This site asks a binder to cover an exposed, greasy helical surface while accommodating the polar and charged side chains around it, both acidic and basic. The target is a bacterial alkyl sulfatase dimerisation domain-containing protein, and the binder is an antibody Fv. Every structure and effect here comes from prediction, with no binding measured.

Target: MATELANLSGGAENLMIRALELIESGDIRMACHLADFAGWAAPEDPQIHANRATIYERRRKSELSLMSKGIFKGAARESQAIADKK

Starting Fv: VH: EVQLQQSGPGLVKPSQTLSLTCAISGDSITSRISDWNWIRQSPSRGLEWLGRTLYSGDWINDYAVSVKSRITINPDTSKNQFSLQLNSVTPEDTAVYYCAREKLIYSSGLLSYTLDVWGQGTMVTVSS VL: QAVVTQPASVSGSPGQSITISCTGTSSDVRLFLQLSWYQQHPGKAPKLIIYEASKRASGISYRFSGSKSGNTASLTISGLQAEDEANYYCSSTVNTVSFGGGTKVTVL

This is the structural model for those sequences.
């Protein structure tokens, strides 16, 4: 939490770089949290929201539960709608 | 450099199982940012995605609807390989089969997937 | 399901520029941000030439360029050469993997 929030001042791009590192190291859940923070910090940025949609679609692919897949597909669709308005 | 090397028989009789293997060098099959795909190509269907396997703590398979009832993709971590099995083949399954790596990359502010490395292709004929 | 469509063929003379279109049927913006182009010579595997609509893959000639506008992506080959005669596919990897029908480029 504190480390991720400190990186927020470096911009949403730093959160996305770290999110990819977390995916690669096996922490897709924290990668989704960083994507959420990036989307919150840049609520209308189409590229940040395209990235958040990509990260949540990755998590959906990784989940075995149909309910969990639906939740993460929903999060990806929310960001996709924001990205599409641009 | 990453390379994909395919192997397996090129002739299969109808109703039998098509079986191919893709060996990976220069990357790990357990990479959490690489998904391992099978794609086929025929004159009537063009390039057709069949499915993929990916590692995310567990092995997850994702199959195209058109073949999901007949397809299995299996990783083999000890050999750094993944295989394709397609059951109950018909002449409609005649095609060149490719394996390919789908890699997640970050470039110029965008996370995206690309099929950046392909195997050499295996022509499989299904004939009685 | 075809997510993207391409013309069946395009031809040009040596030295000319040609353009291949790839038109999407979806409003998903990632389709065009993440669109790739592949070159395939007869008997060979497809080869990645453009990714993210406009970025050249490693080792690809500057004669190949990609662009997008609206729901259409374009591959342009400038200074057309005999070796450019091949099939070209656009592709999307958003969620699943889909390919256009392919465009045969003929060098006259």
């Amino acid at each position: 939490m504190a480390t991720e929030l400190a990186n927020l001042s470096g911009g949403a791009e730093n959160l996305m770089i770290r999110a990819l590192e977390l995916i690669e190291s096996g922490d897709i859940r924290m990668a989704c949290h960083l994507a959420d923070f990036a989307g919150w910090a840049a609520p209308e940025d189409p590229q940040i929201h395209a990235n958040r949609a990509t990260i949540y679609e990755r998590r959906r692919k990784s989940e075995l539960s149909l309910m969990s897949k639906g939740i993460f597909k929903g999060a990806a669709r929310e960001s996709q709608a924001i990205a599409d308005k641009k | 450099e990453v390379q994909l090397q395919q192997s397996g028989p090129g002739l299969v009789k109808p109703s039998q199982t098509l079986s191919l293997t893709c060996a990976i060098s220069g990357d790990s099959i357990t990479s959490r940012i690489s998904d391992w795909n099978w794609i086929r190509q025929s004159p009537s269907r063009g390039l057709e995605w069949l499915g993929r396997t990916l590692y995310s703590g567990d092995w997850i398979n994702d199959y195209a609807v058109s073949v999901k009832s007949r397809i299995t993709i299996n990783p083999d971590t000890s050999k750094n390989q993944f295989s394709l099995q397609l059951n109950s083949v018909t002449p409609e399954d005649t095609a060149v089969y490719y394996c390919a790596r789908e890699k997640l990359i970050y470039s110029s502010g965008l996370l995206s997937y690309t099929l950046d490395v392909w195997g050499q292709g295996t022509m499989v004929t299904v004939s009685s | 399901q075809a997510v993207v469509t391409q013309p069946a063929s395009v031809s040009g003379s040596p030295g000319q520029s040609i353009t291949i279109s790839c038109t999407g049927t979806s409003s998903d913006v990632r389709l065009f941000l993440q669109l790739s182009w592949y070159q395939q010579h007869p008997g060979k595997a497809p080869k990645l030439i453009i990714y993210e609509a406009s970025k050249r893959a490693s080792g690809i000639s500057y004669r190949f360029s990609g662009s997008k506008s609206g729901n259409t992506a374009s591959l342009t080959i400038s200074g057309l050469q005999a070796e450019d005669e091949a099939n070209y596919y656009c592709s999307s990897t958003v969620n699943t993997v889909s390919f256009g029908g392919g465009t045969k480029v003929t060098v006259l």

Binder residues are marked HC or LC, and unmarked residues belong to the target. Numbering is sequential along each chain, without an antibody scheme. Each mutant is compared with the parent, the best design so far.

## HC Asp58Val

HC Asp58, in CDR-H2, has no steady target contact. Predicted affinity for the valine mutant stays about the same. Valine only grazes Ser62, apparently too little to matter, and the parent stands.

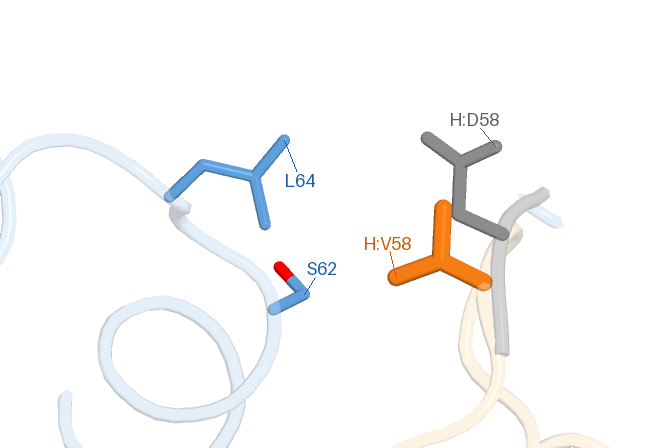
HC Asp58Val near Ser62 and Leu64, with the old side chain gray, the new one orange and target residues blue. Here and below, any dashes link polar atoms that lie close in one sampled model; the discussion ignores those that don't recur across predictions.

## LC Leu33Met

LC Leu33, in CDR-L1, brushes Ala50. The methionine mutant behaves in the model much like the parent. It lies against Pro46, Gln47 and Ala50, but the extra contact brings no evident benefit and is not kept.

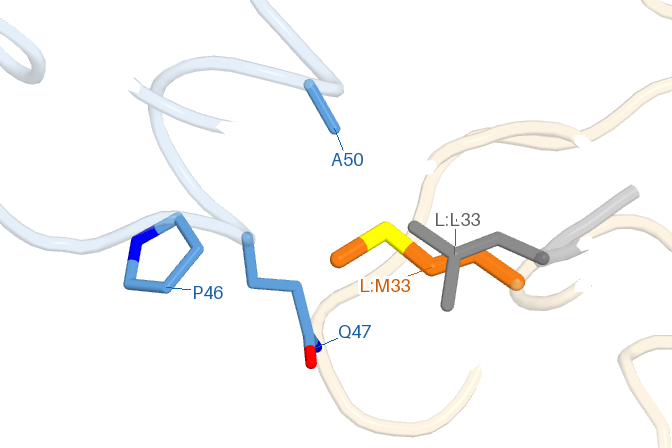
LC Leu33Met beside Pro46, Gln47 and Ala50.

## HC Asp35Arg

HC Asp35, in CDR-H1, forms a salt bridge with the target's Arg58. Under this replacement, computed affinity goes down. The arginine finds no steady partner, and LC Gln34 loses its hydrogen bond to Thr54. CDR-H2 gains contacts with Arg58, but these probably cannot repay the lost charge pair.

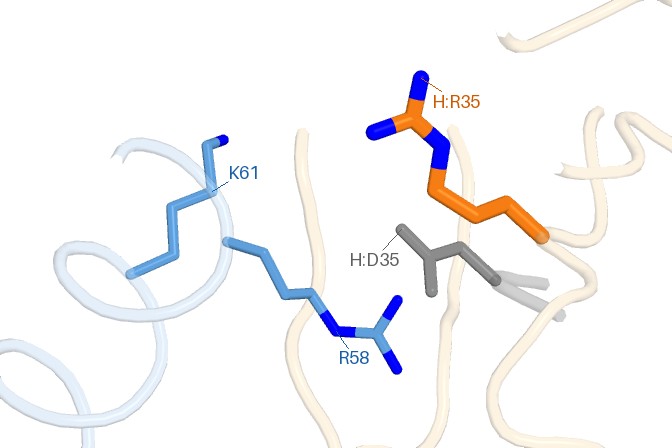
HC Asp35Arg with the target's Arg58 and Lys61.

## HC Arg32Asp

HC Arg32 rests against Glu24 and Gly26, with a backbone hydrogen bond to Arg58. With aspartate here, predicted affinity worsens. The backbone bond and Glu24 contact survive, while Gly26 is lost. A short acid beside Glu24 is plausibly a poor match.

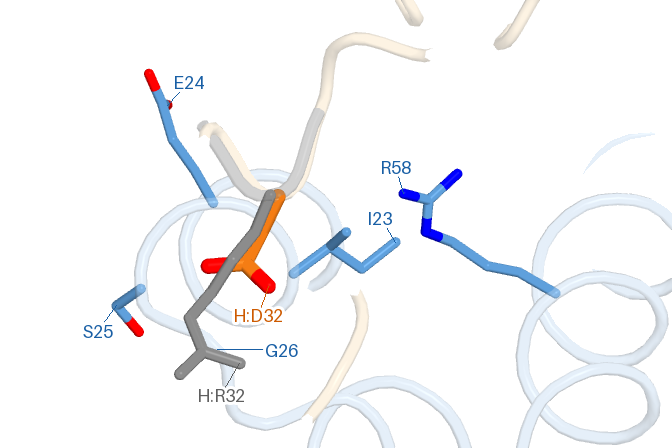
HC Arg32Asp with Glu24, Gly26 and Arg58.

## LC Val29Thr

LC Val29 leans on Asp84. Once threonine is introduced, the modelled interaction persists essentially unaltered. It hydrogen-bonds to Asp84 and the backbone of Ala83, but such bonds may merely replace those to water. Valine stays.

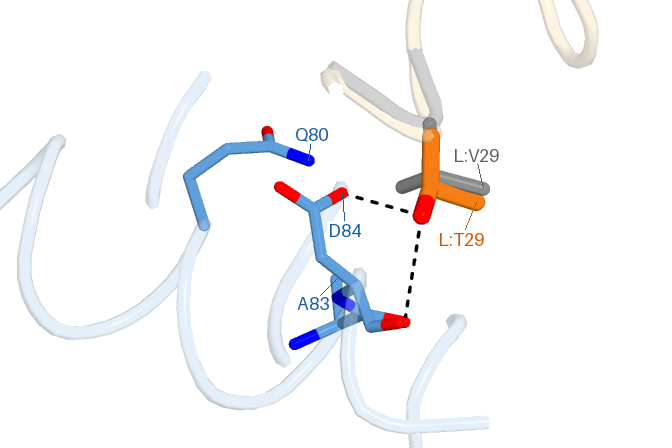
LC Val29Thr beside Ala83 and Asp84.

## HC Arg32Ala

Alanine now replaces the arginine lying along Glu24 and Gly26. Against the parent, it is predicted to lose on binding. It keeps the same contacts as aspartate did, and CDR-H3 shifts, gaining contacts with Ile23 and Leu20 but leaving Glu13. Since alanine is neutral, charge repulsion cannot explain both results, and side-chain length may matter.

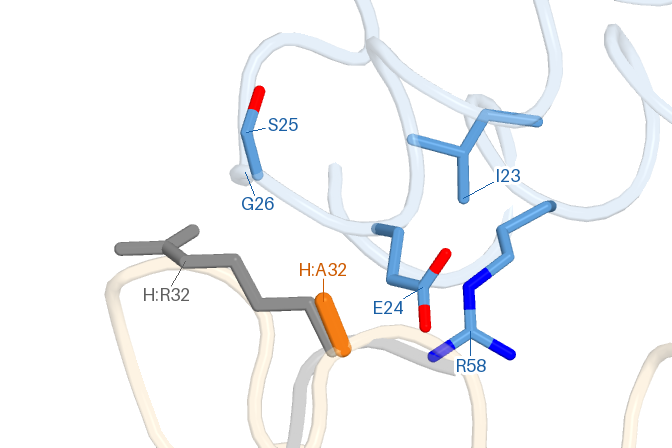
HC Arg32Ala with Glu24, Gly26 and Arg58.

## HC Leu104Arg + Gly109Ser + Leu110Phe

In CDR-H3, HC Leu104 covers Leu20, the HC Gly109 backbone bonds to Gln47 and Asn51, and HC Leu110 skims those two. Predicted affinity falls sharply, and the model cannot place the binder reliably. Charge against Leu20 or crowding near Asn51 could be responsible, but the three replacements cannot be separated.

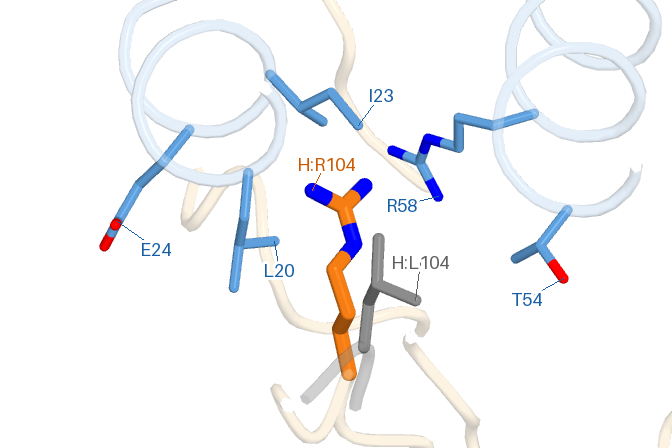
HC Leu104Arg, laid onto the parent's pose, near Leu20, Ile23 and Glu24.

## HC Tyr55Phe + Tyr106Asp + Leu111Met

HC Tyr55 grazes Arg58, while HC Tyr106 covers Glu13, Met16 and Ile17. HC Leu111 sits against Leu20, Asn51 and Ile55, its backbone bonded to Asn51. The mutant is modelled as a severely compromised binder, with no trustworthy pose. Aspartate facing hydrophobic residues and Glu13 is a reasonable suspect, though it is not tested alone.

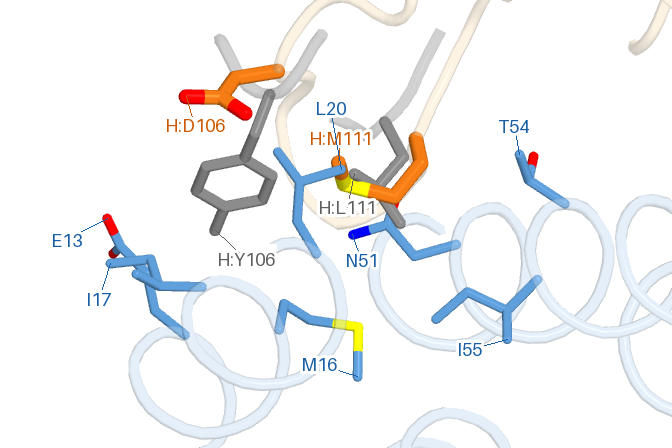
HC Leu111Met and Tyr106Asp, laid onto the parent's pose, with Glu13, Met16, Ile17, Leu20 and Ile55.

## HC Thr114Ile

HC Thr114, in CDR-H3, makes no lasting contact with the target. Under this replacement, predicted affinity goes up, and the mutant becomes the parent. Isoleucine makes none either, so contacts do not explain the gain. It may help support the loop.

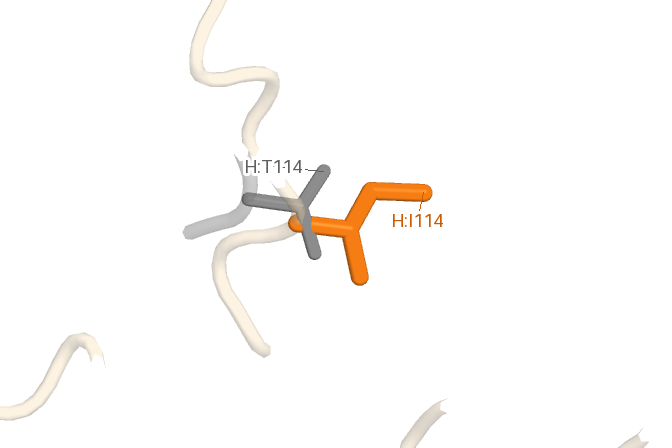
HC Thr114Ile, with no target residue close enough to draw.

## HC Asp35Lys + Tyr106Leu + Leu111Phe

These replacements alter the salt bridge to Arg58 and two side chains covering the patch from Met16 to Ile55. Computed affinity worsens greatly. Lysine hardly reaches Arg58, leucine holds Met16 and Ile17, and phenylalanine adds Met16 and Thr54, while CDR-L1 loses contacts with Gln80 and Asp84. Charge reversal probably contributes, as with HC Asp35Arg, and the bulky ring may too.

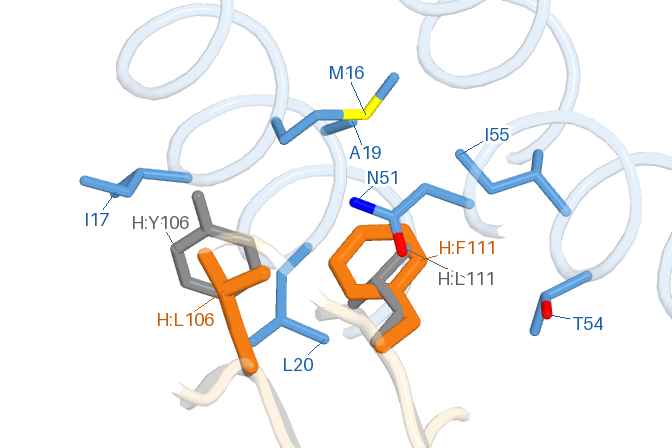
HC Leu111Phe and Tyr106Leu with Met16, Ile17, Leu20 and Ile55.

## HC Ser56Gly + Ser108Asn + LC Asp28Pro

In this parent, HC Ser56 and HC Ser108 lightly touch Ser62 and Gln47, respectively. LC Asp28 hydrogen-bonds to Gln80 but sits near the like-charged Asp84. With all three replaced, the modelled interaction is about as strong as before. The new residues make only glancing contacts, and LC Arg30 gains bonds to Thr54 and Asp84. Gains and losses may cancel, and the parent stands.

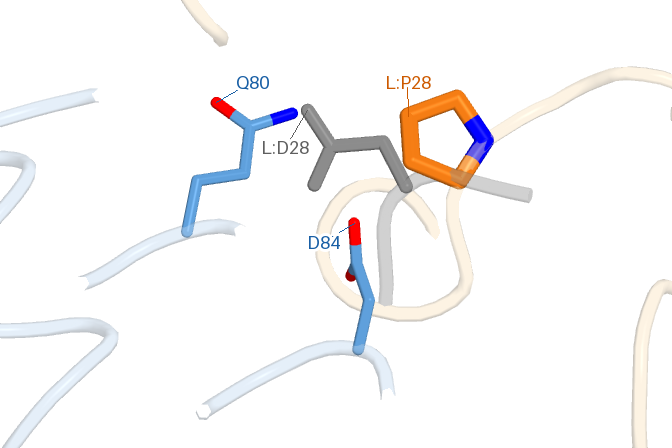
LC Asp28Pro beside Gln80 and Asp84.

## LC Arg30Tyr

LC Arg30 lies across Ala50, Ala53 and Gln80, hydrogen-bonding to the last. Against the parent, tyrosine is predicted to win on binding, and it is carried forward. The ring itself contacts only Gln80, and LC Asp28 loses its bond there. Across the interface, CDR-H2 gains packing on Leu64 and a bond to the Ser62 backbone, so the benefit may come from reseating the Fv.

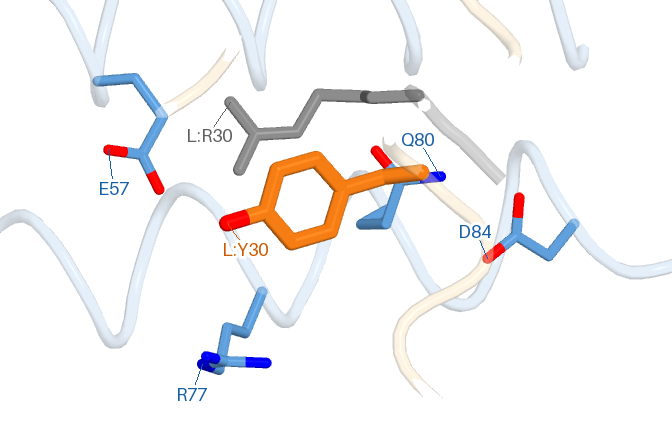
LC Arg30Tyr, with the old binder laid onto the new pose, near Glu57, Arg77, Gln80 and Asp84.

## HC Arg52Lys + Asp58Arg + Tyr106Leu

HC Arg52 sits near the like-charged Lys61, HC Asp58 now touches Leu64, and HC Tyr106 covers Met16 and Ile17. Predicted affinity goes up, and all three replacements enter the parent. The lysine and leucine keep their predecessors' neighbors. HC Arg58 retains Leu64 and hydrogen-bonds to the backbone of Lys61, Ser62 and Glu63, despite nearby Lys69, while some other contacts with Lys61 and Ser62 rearrange. Arginine suits the free carbonyls at a helix end, an attractive explanation that no single replacement tests.

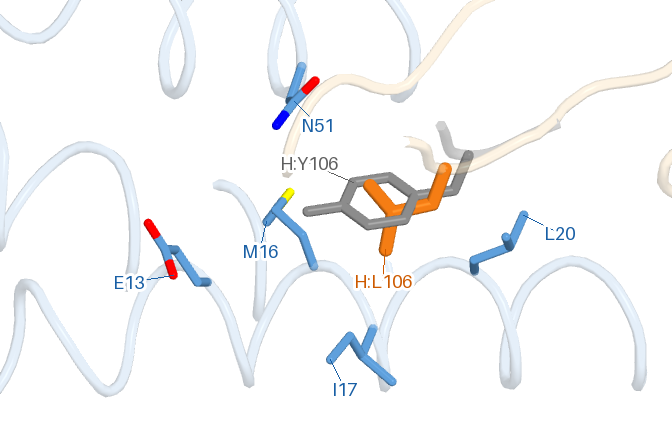
HC Tyr106Leu with Glu13, Met16, Ile17 and Leu20.

## LC Leu33Ile

LC Leu33 still only brushes Ala50. The isoleucine mutant behaves as the parent's near equal in the model and is not kept. It packs against Ala50, and LC Val29 and LC Tyr30 settle on Asp84. As with methionine, closer contact here seems to buy little.

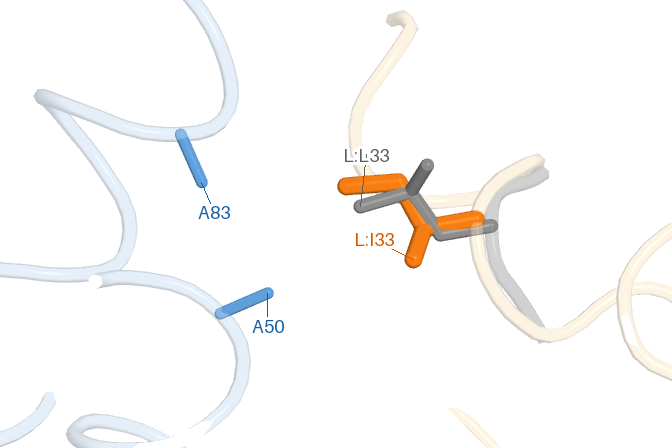
LC Leu33Ile near Ala50 and Ala83.

## HC Arg32Leu

HC Arg32 still touches Glu24 and Gly26 and bonds through its backbone to Arg58. With leucine, predicted affinity holds roughly steady, and arginine stays. Leucine loses Gly26 just as aspartate and alanine did, so that contact hardly explains their results. Although the parent has since changed, aliphatic bulk against Glu24 seems more important than positive charge.

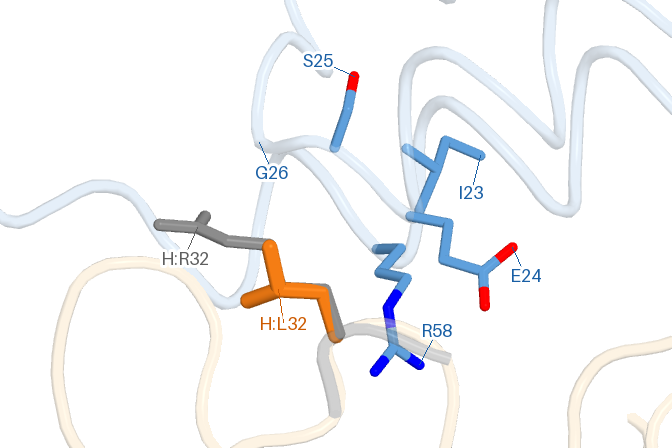
HC Arg32Leu with Glu24, Gly26 and Arg58.

## HC Ser34Trp + LC Asp28Leu + Tyr30Phe

HC Ser34 grazes Arg58, and LC Asp28 lies near Asp84. LC Tyr30 now spans Ala50, Ala53, Gln80 and Ala83, its backbone bonded to Asp84. Computed affinity for this mutant worsens. Neither tryptophan nor leucine finds steady contact, phenylalanine loses Ala53 and the backbone bond, and LC Gln34 releases Thr54. A new salt bridge from HC Asp62 to Lys61 apparently does not compensate, though no one replacement can be blamed.

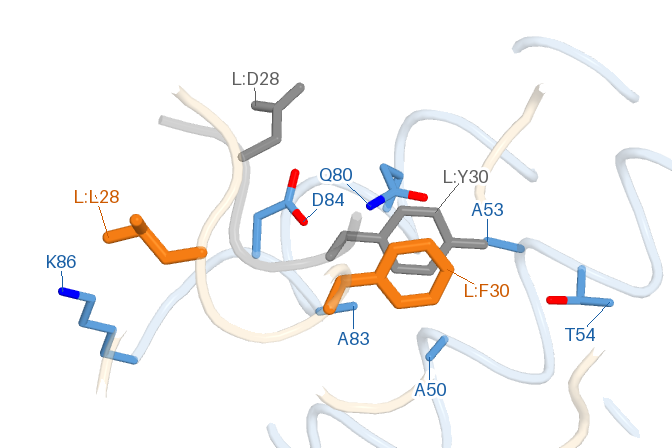
LC Tyr30Phe and Asp28Leu with Ala50, Ala53, Gln80, Ala83 and Asp84.

## HC Leu111Ala

HC Leu111 nestles among Leu20, Asn51 and Ile55. Once alanine is introduced, the predicted interaction weakens. The backbone bond to Asn51 and the Leu20 contact remain, but packing on Asn51 and Ile55 goes, and HC Leu106 leaves Met16. The leucine probably fills space that a methyl group cannot.

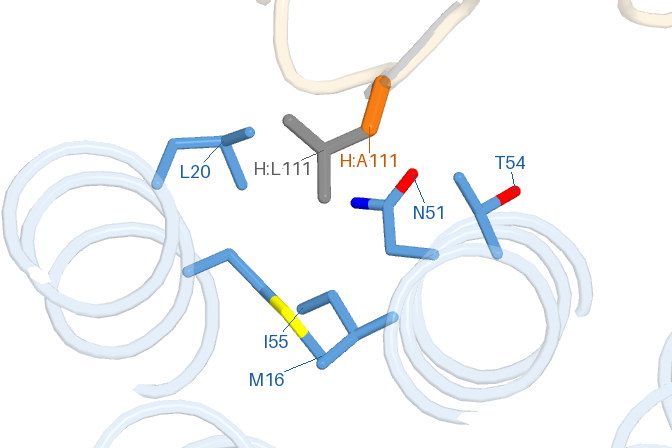
HC Leu111Ala with Met16, Leu20, Asn51 and Ile55.

## What this target wants

The best design carries HC Arg52Lys + Asp58Arg + Tyr106Leu + Thr114Ile + LC Arg30Tyr. It is predicted to bind far better than the start, with a confidently modelled interface.

Final Fv: VH: EVQLQQSGPGLVKPSQTLSLTCAISGDSITSRISDWNWIRQSPSRGLEWLGKTLYSGRWINDYAVSVKSRITINPDTSKNQFSLQLNSVTPEDTAVYYCAREKLILSSGLLSYILDVWGQGTMVTVSS VL: QAVVTQPASVSGSPGQSITISCTGTSSDVYLFLQLSWYQQHPGKAPKLIIYEASKRASGISYRFSGSKSGNTASLTISGLQAEDEANYYCSSTVNTVSFGGGTKVTVL

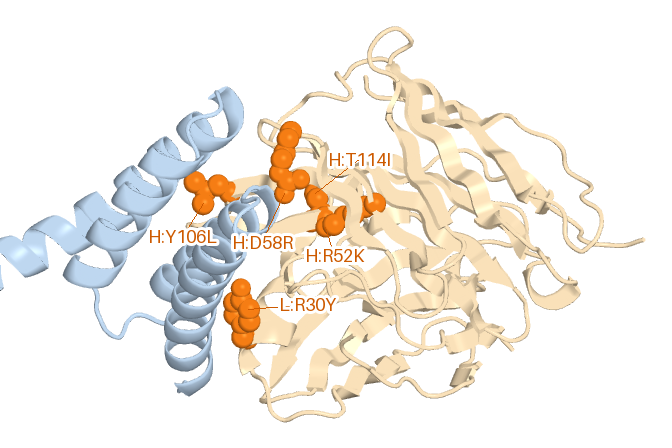
The final complex, with the target pale blue, the binder pale orange and side chains that differ from the start as orange spheres.

The predictions favor a hydrophobic CDR-H3, with leucines at HC 104, 106 and 111 covering Met16, Ile17, Leu20 and Ile55, and backbone bonds to Gln47 and Asn51. Isoleucine at HC 114 helps without steady contact. CDR-H1 is best served by aspartate at HC 35, facing the target's Arg58, and arginine or leucine at HC 32, against Glu24. Tyrosine is favored at LC 30 and, with less certain individual credit, arginine at HC 58 beside the backbone of Lys61 to Glu63.

The models argue against a positive charge at HC 35, alanine or aspartate at HC 32, and shrinking HC 111. Charges on the hydrophobic face of CDR-H3 also look risky, though they appear only in combinations. Extra contacts at LC 29 and LC 33 bring little predicted gain.